# Fitting a nanobody to an Imm63 family immunity protein

A surface that mixes aromatic rings with charged side chains poses a chemical problem: a binder must bury the oily groups without stripping water from charges it cannot pair. The mostly helical site studied here, on an Imm63 family immunity protein from Clostridium, was such a surface.

Target sequence: MKKSAYHYVISEKRQEIKHQVTKNLDELLYSTFKYITFEMACDYEVRNRMEGQDFRRLLFNKQLELINLISEEFSLLLKTEIEVILKKYPFKD

Starting nanobody (VHH): EVQLVESGGGLVQAGGSLRLSCVASGIISFMLYMAWYRQPPGNERDWVATIRASKLYYADSVKGRFTVSRDNAKNTLYLQMNSLEPEDTATYYCWDNLIGIWGQGTLVTVSS

This is the structural model for those sequences.
């Protein structure tokens, strides 16, 4: 192995490690803000509950609004997860 | 498809401890609004504890003895039960409030 090829291989491993650390941080931040905004949305929904409506309508809409203030990318991820939930467990109202 | 599977039940002497697990399968479970219930033999299902995001709520009968925790990386909800009494004998169920599903249950028997 040439000295240049060895240095190149080490440089690529460092880039892979940095990418993996960044991905893990993004996942942690998304999970963290998902919980924070969910708690805030629950408090909002309880205070503004509409009888005869599936409570998840107000809850999910408020959570999406709140997380979008933090990151549009996180909002898109959450919207996808909510859509999967609603496809199997649609609103009941 | 989302499923909840409880485990960790068994026979234990009064004063003992058990830890129950509830593993959620499927990508749509966020473990954000979950609860533990129990059904004593011949009785109705009773609420035990709830976790809502980071807030924890307990029935008076279990406060100080039972602790709920969550491991999101493993999609697992835990119920740590300490100082068990014969009255804690029941089938324990986890419940996902957002999608309205129950687990199959795990039997806990506390002998005197």
């Amino acid at each position: 192995m040439k000295k240049s090829a060895y240095h190149y291989v080490i440089s690529e491993k460092r880039q892979e490690i940095k990418h993996q650390v960044t991905k893990n941080l993004d996942e942690l931040l998304y999970s963290t803000f998902k919980y924070i905004t969910f708690e805030m949305a629950c408090d909002y929904e309880v205070r503004n509950r509409m009888e005869g409506q599936d409570f998840r309508r107000l809850l999910f809409n408020k959570q999406l609004e709140l997380i979008n203030l933090i990151s549009e990318e996180f909002s898109l991820l959450l919207k996808t997860e909510i859509e999967v939930i609603l496809k199997k467990y649609p609103f009941k109202d | 498809e989302v499923q909840l599977v409880e485990s960790g039940g068994g026979l234990v002497q009064a004063g003992g401890s058990l830890r129950l697990s509830c593993v959620a399968s499927g990508i749509i479970s966020f473990m954000l609004y979950m609860a533990w219930y129990r059904q004593p033999p011949g009785n109705e299902r009773d609420w035990v504890a709830t976790i809502r995001a980071s807030k924890l709520y307990y029935a008076d009968s279990v406060k100080g003895r039972f602790t709920v925790s969550r491991d999101n990386a493993k999609n697992t909800l835990y119920l740590q039960m300490n100082s068990l009494e014969p009255e804690d004998t029941a089938t324990y169920y986890c419940w996902d409030n957002l999608i309205g599903i129950w687990g199959q249950g795990t039997l806990v028997t506390v002998s005197s």

All structures and outcomes were computed rather than measured, each effect coming from a comparison of predicted interfaces. Residues were numbered sequentially along each chain, without an antibody numbering scheme. Every mutation was made in the nanobody, and each design was built on and compared with the best so far, called the reference.

## Design 1

Y33->F, in CDR1, left predicted affinity about unchanged. Both rings lay against target F38, so the hydroxyl appeared dispensable in this pose. The starting design remained the reference.

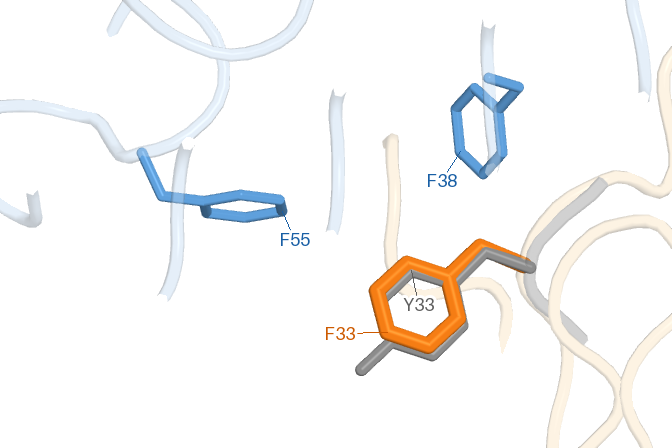
Y33->F near target F38 and F55, with the old side chain gray, the new one orange and target residues blue. These views use one predicted model apiece and draw its polar contacts as dashes; the text counts only contacts that most of the models share.

## Design 2

With A53->N, in CDR2, predicted affinity fell. Asparagine kept alanine's contact with target E39 and added a hydrogen bond to the backbone of target Y35. That bond may not have repaid the cost of taking a polar amide out of water. Alanine stayed.

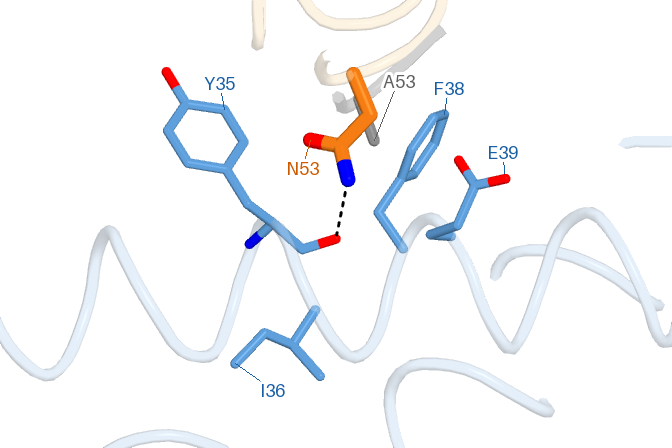
A53->N beside target Y35, F38 and E39.

## Design 3

L32->F/L98->W scored far below the reference and was dropped. L32, in CDR1, had rested on target Y35 and F38. L98, in CDR3, had touched target F38 and F55 and made a backbone hydrogen bond to target R56. The variant could not be placed reliably. Crowding was plausible, but neither enlargement could be blamed individually.

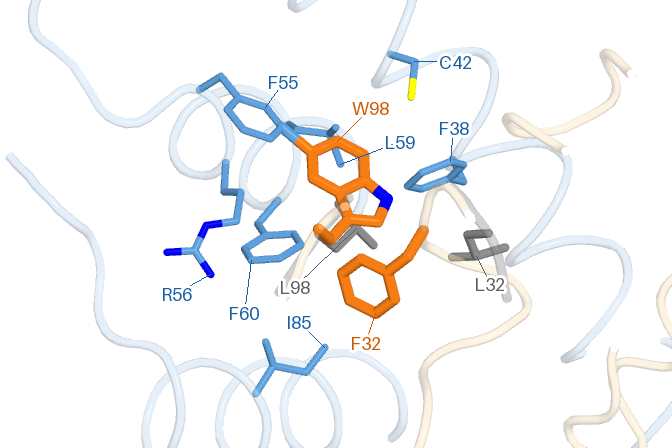
L32->F/L98->W among target F38, C42, F55, R56 and F60.

## Design 4

F30->Y, in CDR1, scored level with the reference. The ring kept target K34 and exchanged I85 for Y35 and F38. Elsewhere, binder E1 paired with target K88, binder L32 reached target C42, and binder S54 hydrogen-bonded to target D43. The rearrangement brought no net benefit and was not adopted.

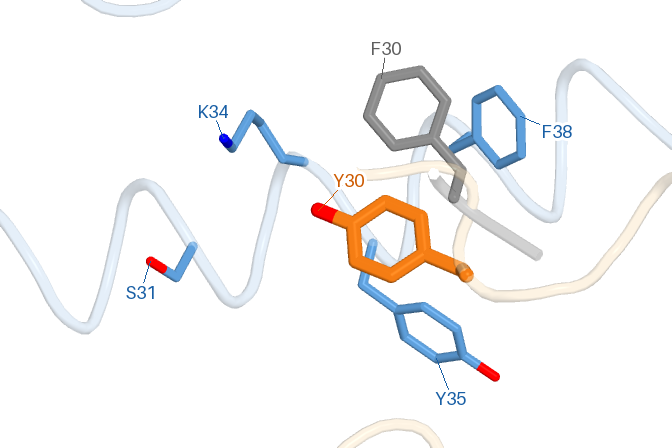
F30->Y near target K34, Y35 and F38, with the old binder laid onto the new pose.

## Design 5

Predicted affinity fell sharply with I28->V/A53->W, and the pair was discarded. I28, in CDR1, had touched target I85, and A53 had touched target E39. No dependable pose emerged. Tryptophan may have been too bulky for alanine's place, although the shortening at position 28 could also have contributed.

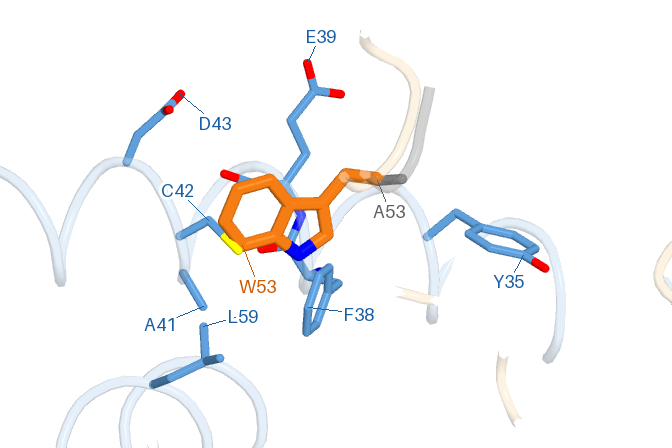
A53->W near target Y35, E39, C42 and D43, with the variant laid onto the earlier pose.

## Design 6

R52->L, in CDR2, scored far below the reference. Arginine had lain against target C42 and formed a salt bridge with target D43. Leucine could offer no such pairing, and the pose became uncertain, suggesting that this position needed a polar partner for the target's charges. The reference stood.

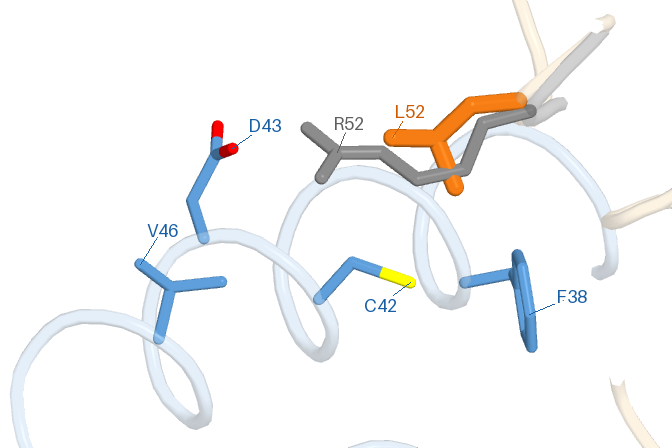
R52->L near target C42, D43 and V46, with the variant laid onto the earlier pose.

## Design 7

With F30->Y/R52->E, predicted affinity rose, and this design became the reference. E52 formed a salt bridge with target R49, replacing arginine's contacts with target C42 and D43. The ring at position 30 moved from target K34 and I85 to Y35 and F38. Binder L32 gained target C42, while binder Y33 left target F38.

Since F30->Y alone had been neutral, the charge reversal probably supplied the gain, at least alongside Y30. The shifted contacts suggested that the nanobody had settled differently on the site.

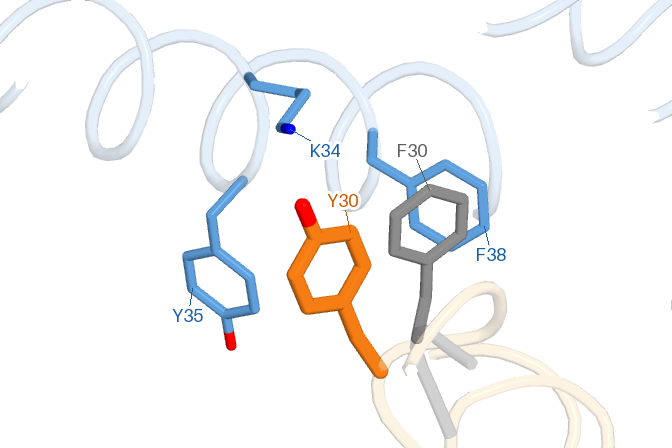
F30->Y near target K34, Y35 and F38, with the old binder laid onto the new pose.

## Design 8

L98->E sent predicted affinity steeply down and was rejected. Leucine had nestled against target F38, F55 and R56, with a backbone hydrogen bond to R56. Glutamate gave no trustworthy pose. Even with an arginine nearby, burying a carboxylate among aromatic rings was probably too costly.

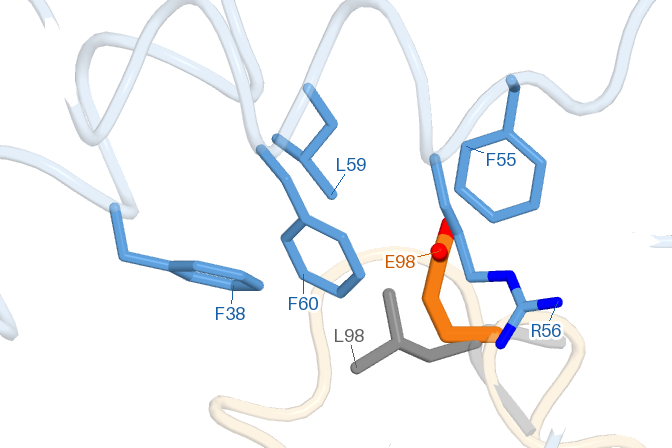
L98->E among target F38, F55, R56 and F60, with the variant laid onto the earlier pose.

## Design 9

S54->A/N97->W scored far below the reference, which was retained. S54, in CDR2, had only grazed target D43, and alanine made no consistent contact. In CDR3, tryptophan touched target F55 as asparagine had. Binder Y33 and E52 even gained contacts with target F38 and V46, respectively. These changes did not explain so large a loss or identify the mutation responsible.

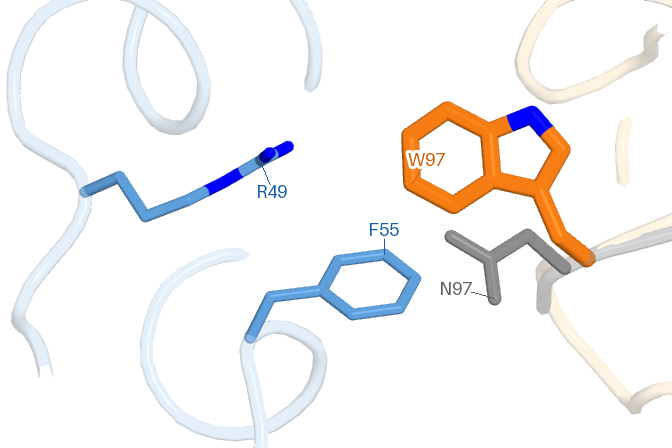
N97->W beside target R49 and F55.

## Design 10

Predicted affinity fell a long way with Y33->H. In the current reference, tyrosine lay against target C42, F55 and L59 and hydrogen-bonded to target E45. Histidine merely brushed target F38, C42 and F55, and neighboring binder contacts shifted. The smaller, more polar ring probably could neither fill the space nor reach E45. Tyrosine was kept.

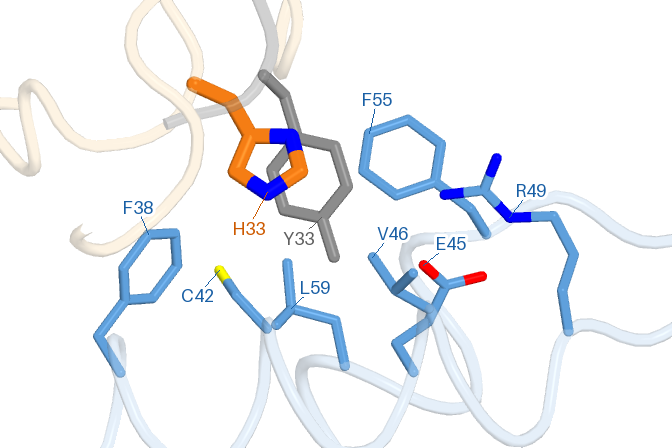
Y33->H among target F38, C42, E45, F55 and L59.

## Design 11

L98->R scored far below the reference and was set aside. Leucine's fit against target F38, F55 and R56 gave way to an unresolved pose. With both charges now disfavored, the likeliest reading was that this pocket needed a nonpolar occupant. Repulsion from target R56 may have added to arginine's penalty.

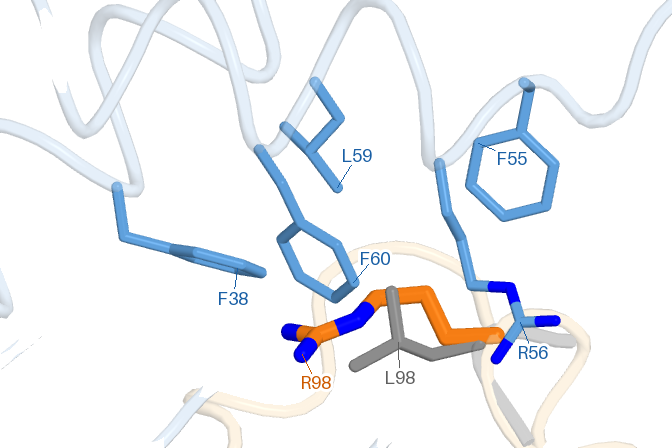
L98->R among target F38, F55, R56 and F60, with the variant laid onto the earlier pose.

## Design 12

I99->M, in CDR3, lowered predicted affinity. Methionine kept isoleucine's contact with target Y89 and also reached target I85. Immobilizing its more flexible chain may have cost more than the extra contact returned, and isoleucine stayed.

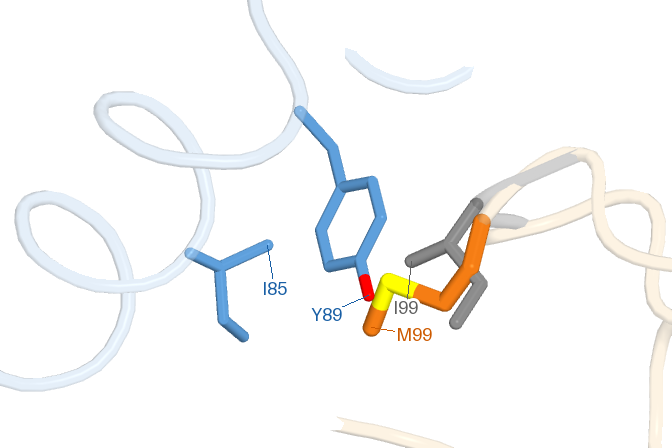
I99->M beside target I85 and Y89.

## Design 13

N97->K scored above the reference and replaced it. Lysine touched target F55, as asparagine had, but also brought its positive charge close to target R49. Its methylene groups may have suited the aromatic ring, yet the contacts did not explain the gain, and the like charges argued against it.

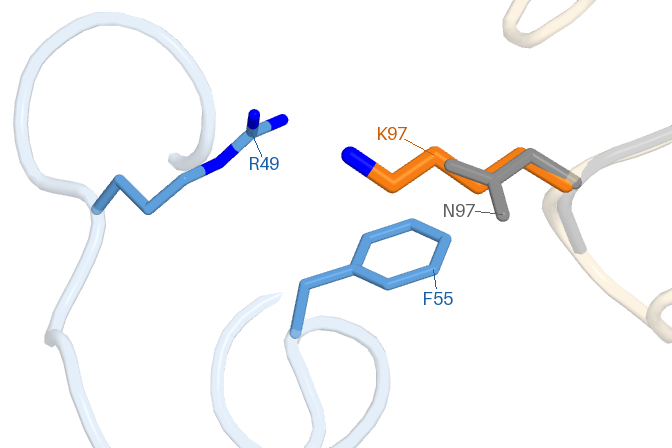
N97->K beside target R49 and F55.

## Design 14

Predicted affinity rose with L98->F, which was carried into the new reference. Phenylalanine touched the same target residues as leucine (F38, F55, R56 and F60), although the backbone hydrogen bond to R56 disappeared. Binder S54 gained a hydrogen bond to target D43, and framework N72 of the binder lost target Y35. The larger nonpolar ring probably filled the aromatic pocket more completely.

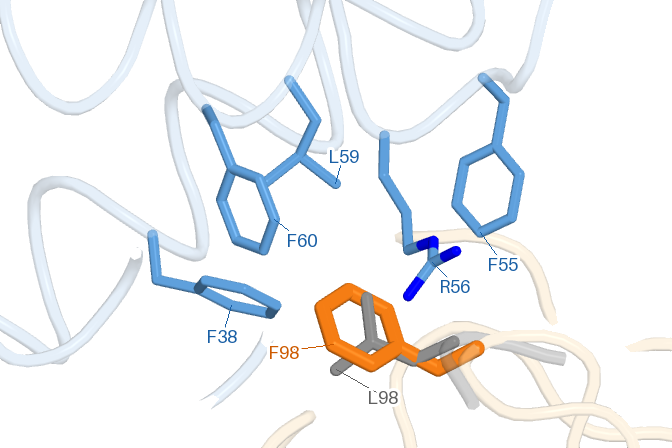
L98->F among target F38, F55, R56, L59 and F60.

## Design 15

S29->K/Y33->F scored far below the reference and was not kept. S29, in CDR1, had rested on target F38, which lysine scarcely reached. F33 preserved tyrosine's packing against target C42, V46, F55 and L59 but lost its hydrogen bonds to E45 and the C42 backbone. Binder F98 also lost target F55.

Either mutation could have been responsible. The neutral Y33->F of design 1 did not settle the question, because the hydroxyl had since acquired partners.

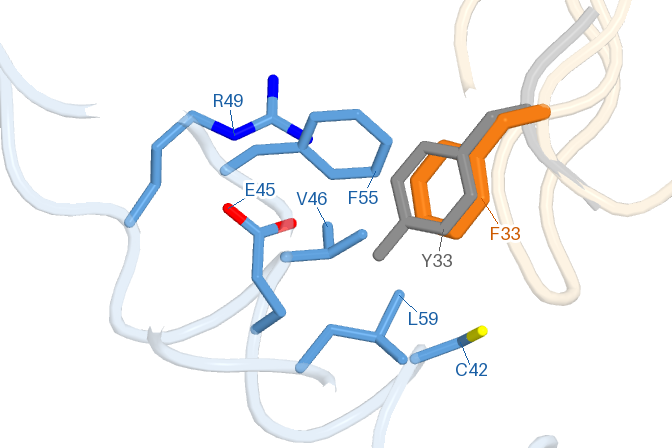
Y33->F among target C42, E45, V46, F55 and L59.

## Design 16

A53->V made no clear difference to predicted affinity, so alanine remained. Alanine had touched target C42 and D43, whereas valine touched only C42. Binder S54 lost its hydrogen bond to target D43, while binder F98 gained target L59. These changes may have balanced out.

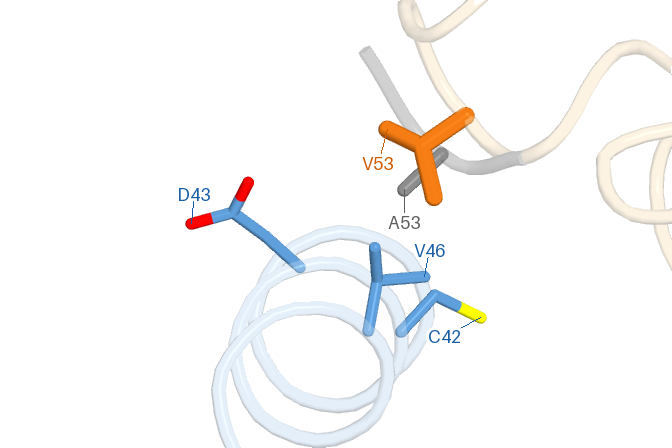
A53->V beside target C42, D43 and V46.

## Design 17

With Y33->D, predicted affinity fell drastically, and the reference held. Tyrosine had packed against target C42, V46, F55 and L59 while hydrogen-bonding to E45 and the C42 backbone. Aspartate yielded no reliable pose. It removed the ring and probably placed a negative charge in a nonpolar cleft near acidic E45.

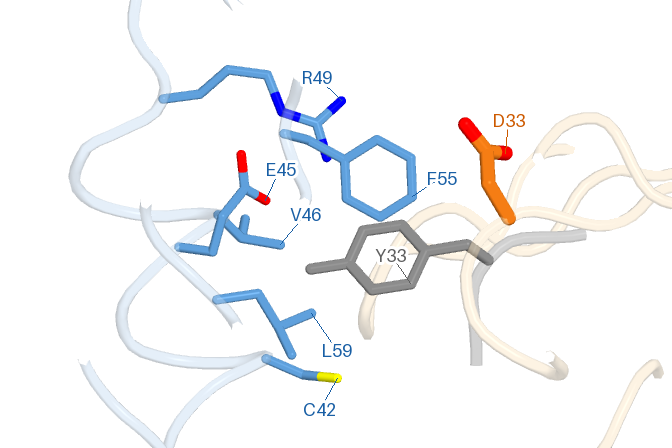
Y33->D among target C42, E45, V46, F55 and L59.

## What the predictions favored

The best overall was design 14, carrying F30->Y/R52->E/N97->K/L98->F. It scored far above the starting nanobody, and its interface was predicted with confidence.

Final sequence: EVQLVESGGGLVQAGGSLRLSCVASGIISYMLYMAWYRQPPGNERDWVATIEASKLYYADSVKGRFTVSRDNAKNTLYLQMNSLEPEDTATYYCWDKFIGIWGQGTLVTVSS

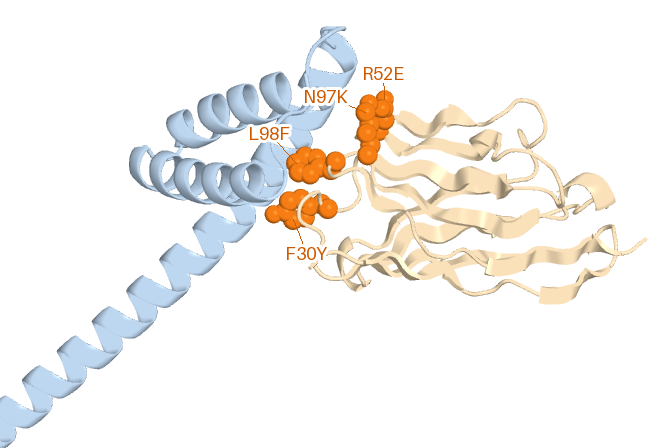
The final complex, with the target pale blue, the binder pale orange and side chains that differ from the start as orange spheres.

The predictions favored two aromatic anchors on the binder. Phenylalanine at 98 occupied the pocket formed by target F38, F55, R56 and F60. Tyrosine at 33 covered target C42, V46, F55 and L59 while hydrogen-bonding to E45 and the C42 backbone.

Around these anchors, the preferred binder residues were glutamate at 52 to pair with target R49, a small nonpolar residue at 53, isoleucine at 99 against target Y89, and, for unclear reasons, lysine at 97. Binder Y30 and L32 helped cover target F38, while binder S54 and R70 paired with target D43 and E39, respectively, although their individual importance was not established.

The predictions argued against either charge at 98, histidine or aspartate at 33, leucine at 52, asparagine at 53 and methionine at 99. Tryptophan appeared only in double mutants, all of which scored far below their references. Extra contacts alone were a poor guide, and the predictions generally favored nonpolar side chains that fitted the aromatic surface and polar groups that had a partner within reach.